The surface covered by this nanobody ran along an exposed strand of its target, across the face of a neighbouring helix and out to loops bearing acidic side chains. The target was TFB5 from Heterotrichida, a subunit of the general transcription and DNA repair factor IIH. All structures and changes in binding described here were predicted by computation, not observed.

Target sequence: MVKKSEGIFICCDEPIKQYLRYLDQNHKFIIRDLGEGQLFIRQDAIKSVKEWVEEYLDQQTFRKPESANNFTN

Starting nanobody: QVQLVESGGGSVQAGGSLRLSCAASGNTSSIKSVGWFRQAPGKEREGVAALNIGRGRTYYADSVKGRFTVSLDNAKNTVYLQMNSLKPEDTALYYCAADVSSAYLIIFSDSEDSYWGQGTQVTVSA

Here is the predicted structure of the unmutated complex.
């Protein structure tokens, strides 16, 4: 029998984790801090977290074109 | 569209080892993260190990650190989970997962951005 999960495990680089901890102050989506770039977050926050991280990085710099220009694909 | 097929599960006594394989096919160049999850009867599905392909970073649950190793064979598009010093608590259905949505987060969900295998059973006897 499968119990429903209250959250989802995510991993990220430490600067991104620090940004997410900052956002958590108001949005309250982190259930547990698991250390070393790991967080357990509410399932209903998944879409927001993806969007927040992408917006944060886009604001840091002009959105770079695919640099390498066909470097692997 | 990515397809994942796990193999390598089985029964073993405590202290033993198993290596799980997860063969990926389809649009494998779009995969940004891969990982292993497990679900024991009566428990929540939990993450076991994960790898961010582009950054080369690995993550392990505390319960398996030092005993399990995730690795990738790019030539075969296959992800492995080497499981050593197995314990009865490791008994579970093990799933492989892949995500194509984020280069910055290792995250696996039920959305169309994540793909899941059917699972392979691991049973560890005391």

Residues are numbered sequentially along each chain, not by an antibody scheme. At the start, the binder's CDR3 loop paired its backbone with the target's C11, laid hydrophobic side chains between strand and helix, and formed a salt bridge from its D113 to the target's K50. In CDR2, Y59 lay against the target's C11, while R55 and R57 paired with the target's D13. Each step changed the binder, beginning from the running best.

The first step, S102H, replaced a CDR3 serine that had no lasting contact with the target. The variant was predicted to bind better and became the running best. The histidine rested on the target's K50 and hydrogen-bonded to its E54, probably because the longer side chain could reach the helix. The pose also shifted: the binder's F37 and F108 engaged the target's F9, and its E44 formed a salt bridge with the target's R32.

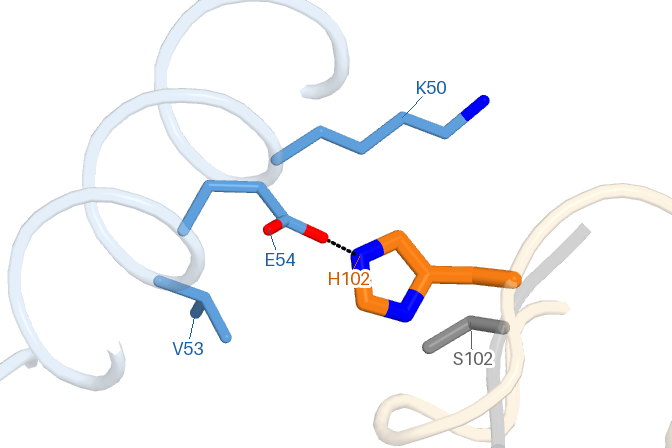
S102H beside the target's K50, V53 and E54, with the old side chain gray, the new one orange and target residues blue. These views use one predicted model apiece and draw its polar contacts as dashes; the text follows the consensus of the predictions, so the two can differ.

Next came I53Q and R57K in CDR2, where the isoleucine had touched the target's F71 and the arginine had paired with its D13. The model suggested that the pair left affinity lower than before, and it was discarded. No reliable pose emerged. Glutamine may have suited an aromatic neighbour poorly, or lysine may have been an imperfect substitute for arginine's broad charged tip.

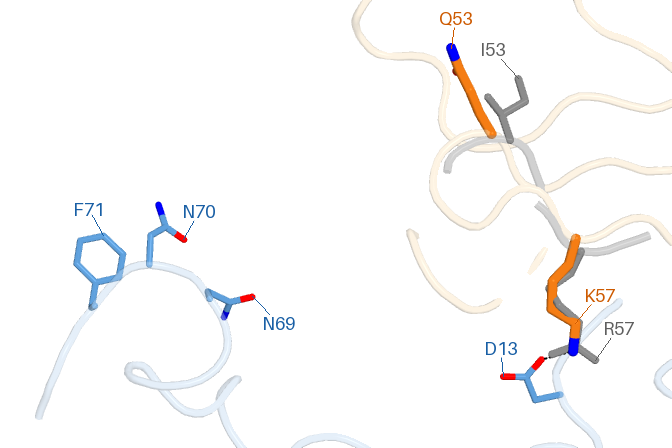
I53Q and R57K with the target's D13, N69, N70 and F71.

I107H altered a CDR3 residue lodged among the target's I10, I46 and K50. Here the binder ended up with weaker predicted binding, so isoleucine stayed. The model could not place the variant with confidence. A polar ring was probably a poor fit for a site lined by isoleucines and the hydrocarbon stem of a lysine.

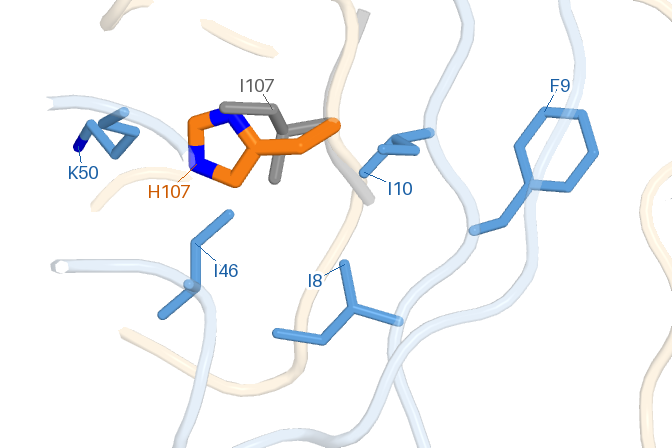
I107H among the target's I8, F9, I10, I46 and K50.

The following step combined L105I, at a leucine touching the target's C12 and K50, with I107R at the same site between I10 and I46. Computed against the running best, the outcome was strongly negative for binding, and neither change was kept. The pose was uncertain. Arginine was the likelier cause, since it would bring a positive charge into a hydrophobic site beside the target's K50.

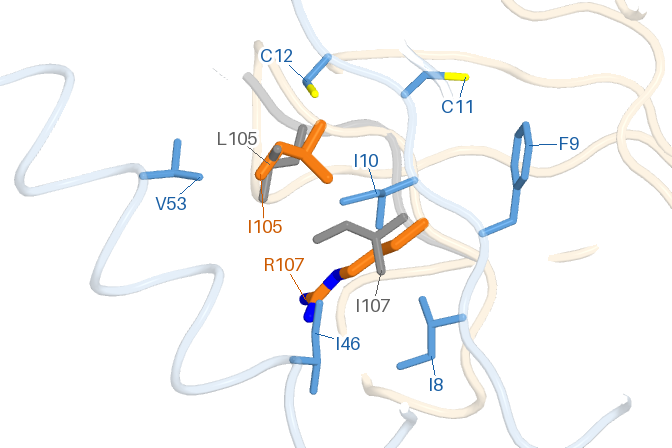
L105I and I107R with the target's I10, C11, C12, I46 and V53.

T28I changed a CDR1 residue without steady target contact, while H102S removed the histidine lying on the target's K50 and E54. This variant was predicted to bind worse and was set aside. Neither new residue held the target, and the binder lost the E44 salt bridge and F108 backbone bond gained earlier. The reversal supported the idea that position 102 needed to reach the helix.

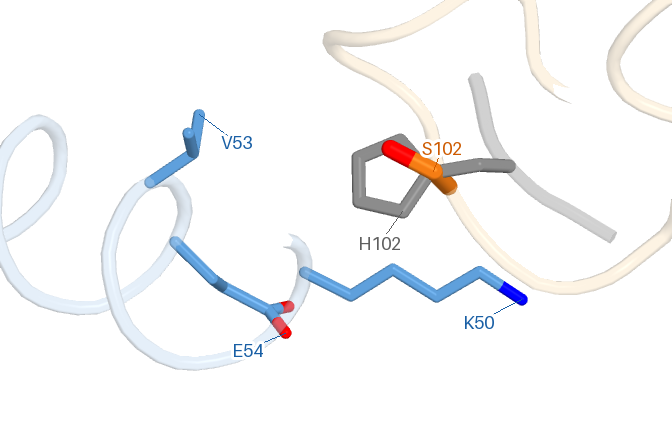
H102S beside the target's K50, V53 and E54.

H102F then replaced that histidine, giving up its bond to the target's E54, and L105I replaced the leucine next to the target's C12 and K50. The model put affinity higher than before, and both were carried forward. The phenylalanine spread over the target's K50, V53 and E54, while the isoleucine nestled among its I10, C12, I16 and V53. Fuller hydrophobic packing plausibly outweighed the lost hydrogen bond, though neither change could be credited alone.

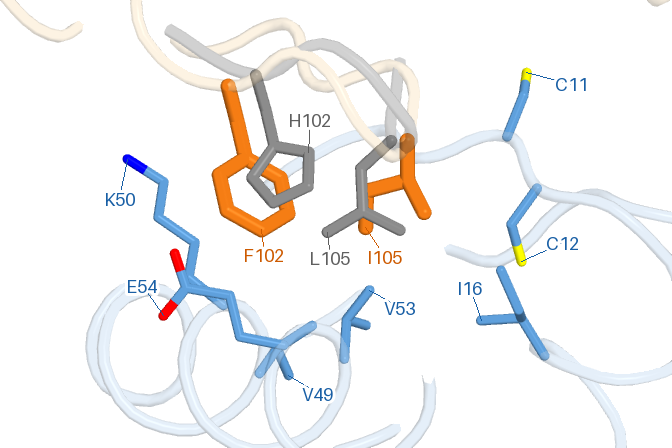
H102F and L105I with the target's C12, I16, K50, V53 and E54.

I106V and F108Y concerned the CDR3 residues that lay against the target's C11 and F9, respectively, and bonded to them backbone to backbone. With these changes, the binder's predicted binding ended up far worse, and both were dropped. No dependable pose was found. Both new residues could in principle make the same backbone bonds, so a lost methyl group or an added hydroxyl may have upset a close fit.

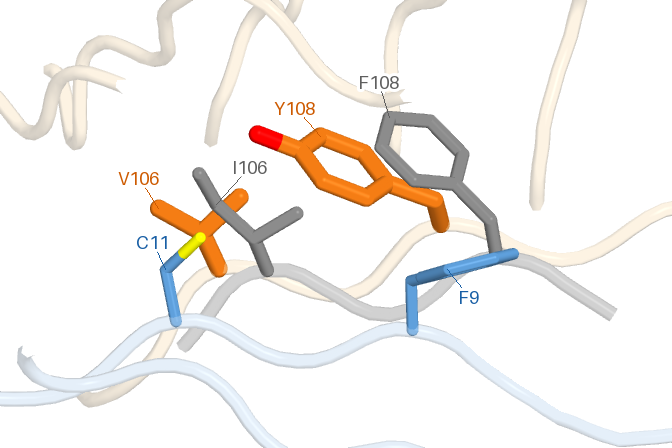
I106V and F108Y against the target's F9 and C11.

Y59V shortened the CDR2 tyrosine, which rested on the target's C11 and C12 and hydrogen-bonded to both backbone and side chain of its D13. Against the running best, the computed effect on binding was strongly negative, and tyrosine was retained. The complex could not be modelled with confidence. Valine presumably lacked the reach for either the packing or the polar bonds.

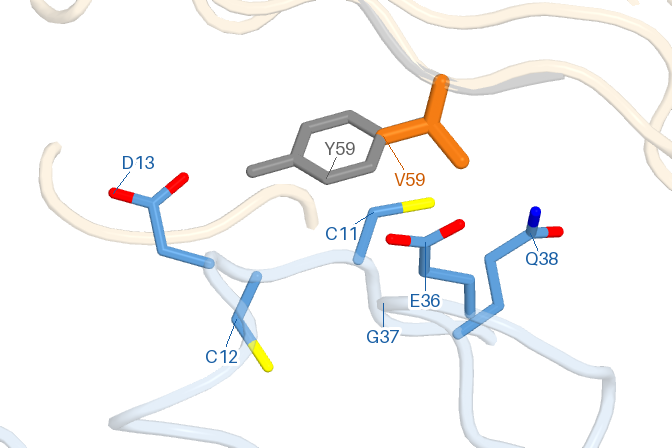
Y59V, laid onto the earlier design's pose, near the target's C11, C12, D13 and Q38.

Y59Q changed the same tyrosine, together with F102G at the ring covering the target's K50, V53 and E54. The variant was predicted to bind far worse and went no further. Its placement was unresolved. Aromatic surface had been removed from two separate patches, and either loss might have been enough.

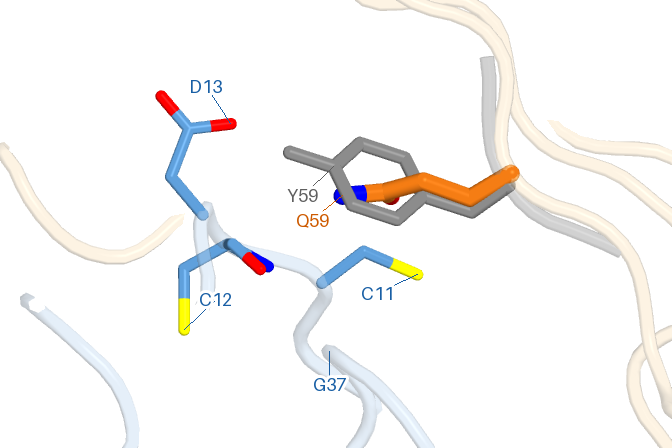
Y59Q, laid onto the earlier design's pose, near the target's C11, C12, D13 and G37.

T28I, at the threonine with no steady contact, was next paired with F102N, at the ring on the target's helix. The model suggested much lower affinity than before, so the running best stood. Again there was no trustworthy pose. Asparagine was probably too small and polar to cover the target's V53 and the stems of K50 and E54, although T28I was never tested alone.

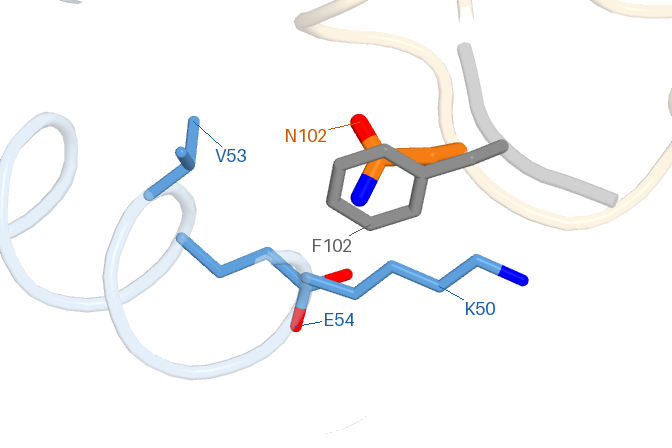
F102N beside the target's K50, V53 and E54.

Y59W put a larger ring in place of the tyrosine on the target's C11, C12 and D13. The binder ended up far weaker in the prediction, and the change was rejected. Tryptophan touched the target's F9, C11 and Q38 and hydrogen-bonded to Q38, but left C12 and D13, while the binder's E44 lost its salt bridge. The bulkier ring apparently could not sit where tyrosine had.

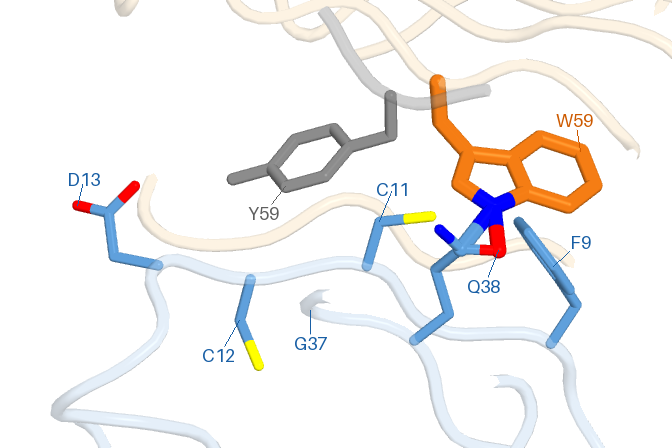
Y59W among the target's F9, C11, C12, D13 and Q38.

Y59F removed the hydroxyl from that tyrosine, and S109A removed one from a CDR3 serine touching the target's I8. Computed against the running best, the result was strongly unfavorable for binding, and neither was adopted. Phenylalanine still lay on the target's C11 and C12, and alanine on its I8, but the bonds to D13 were gone. Their loss was a plausible cause, though S109A may have contributed.

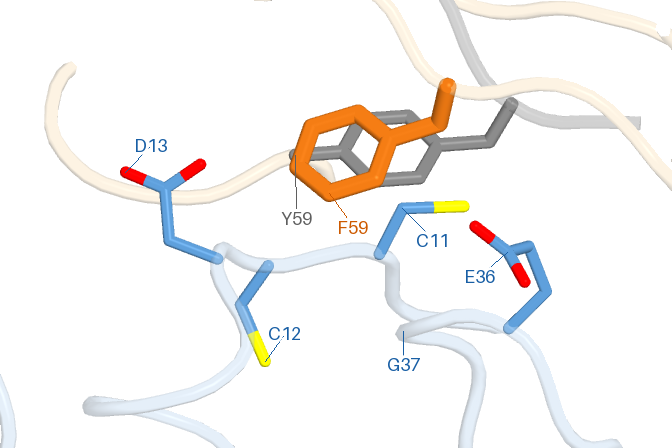
Y59F near the target's C11, C12 and D13.

Y59F was also tried with F102Y, in effect moving a hydroxyl from the ring by the target's D13 to the ring on its helix. This variant was predicted to bind worse and was not kept. Y102 hydrogen-bonded to the target's E54 and K50 backbone but no longer covered V53. F59 touched the target's C11, G37 and Q38 without bonding to D13. The new polar bonds seemingly did not repay these losses.

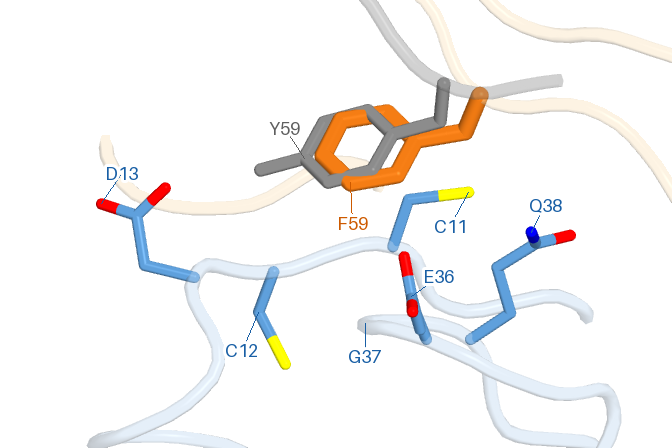
Y59F near the target's C11, D13, G37 and Q38.

S109G trimmed the serine on the target's I8, while S114T changed a CDR3 residue with no persistent contact. The model suggested higher affinity than before, and the pair entered the running best. The pose shifted, with glycine only grazing I8 and threonine still making no steady contact. The contacts did not explain the gain, though glycine may have let the loop settle differently.

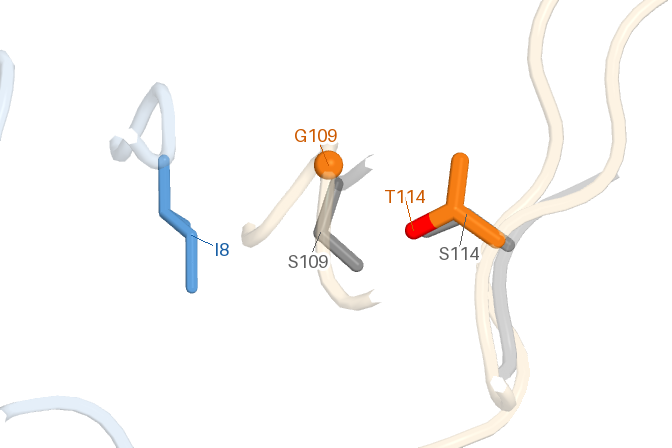
S109G and S114T, with the target's I8.

R55Y replaced a CDR2 arginine that had no steady contact in the running best, and I105L replaced the isoleucine among the target's I10, C12, I16 and V53. Predicted binding ended up far worse, and both were discarded. No credible pose remained. Leucine had been tolerated in earlier designs, so it may have fitted this one less well, or the loss of a positive charge near the target's D13 may have mattered.

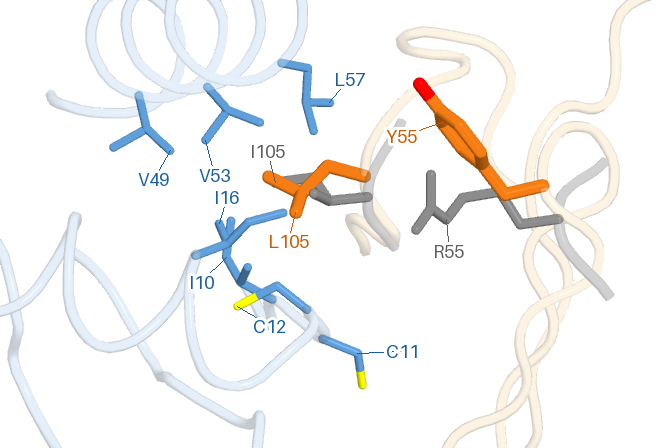
R55Y and I105L, with the target's I10, C12, I16 and V53.

S33G in CDR1 and A103P in CDR3 changed residues that made no regular contact with the target. Against the running best, the computed outcome was positive for binding, and both were kept. Neither new residue engaged the target. The binder's Y59 gained contact with the target's Q38 but lost its bonds to D13, so those bonds were not indispensable. The contacts left the gain unexplained, although proline may have steadied the loop.

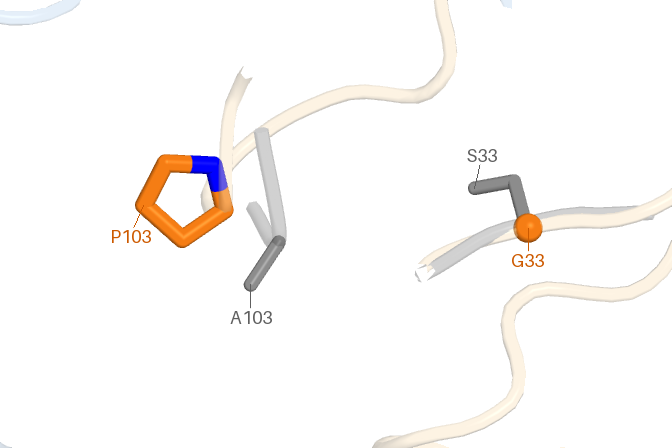
S33G and A103P, with the old binder laid onto the new pose and no target residue close enough to be drawn.

That design was the best overall, with a confidently modelled interface and far better predicted binding than the start. It carried S33G, S102F, A103P, L105I, S109G and S114T.

Final nanobody: QVQLVESGGGSVQAGGSLRLSCAASGNTSSIKGVGWFRQAPGKEREGVAALNIGRGRTYYADSVKGRFTVSLDNAKNTVYLQMNSLKPEDTALYYCAADVSFPYIIIFGDSEDTYWGQGTQVTVSA

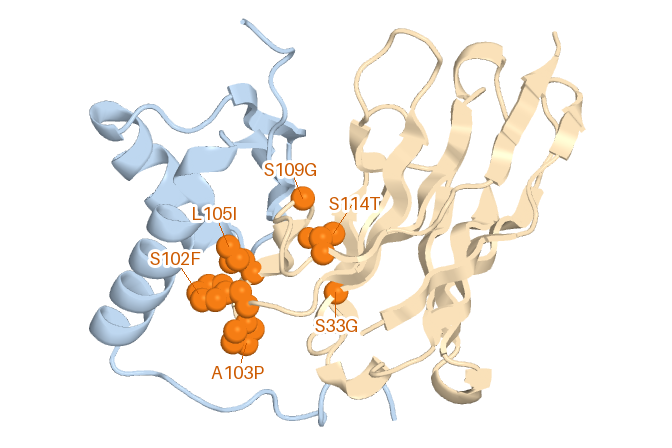
The final complex, with the target pale blue, the binder pale orange and side chains that differ from the start as orange spheres.

For this target, the predictions favored a CDR3 that paired with the exposed strand and packed hydrophobic side chains against the helix. The binder's I106 and F108 held the backbone of the target's C11 and F9, its I105 and I107 filled the space between strand and helix, and its F102 covered the target's K50, V53 and E54. In CDR2, tyrosine at 59 fared better than every replacement tried. Complementary charges ringed this core, with the binder's R55 and R57 on the target's D13, its E44 on R32, and its D110 and D113 on K50.

The predictions argued against polar or charged residues at binder position 107, small residues at 102 and departures from tyrosine at 59. They also advised caution with even conservative changes at 106 and 108 and with replacing the CDR2 arginines, though these were tested only in combination. Glycine and proline at positions with little or no target contact appeared in favored designs, perhaps by shaping the loops that presented the core.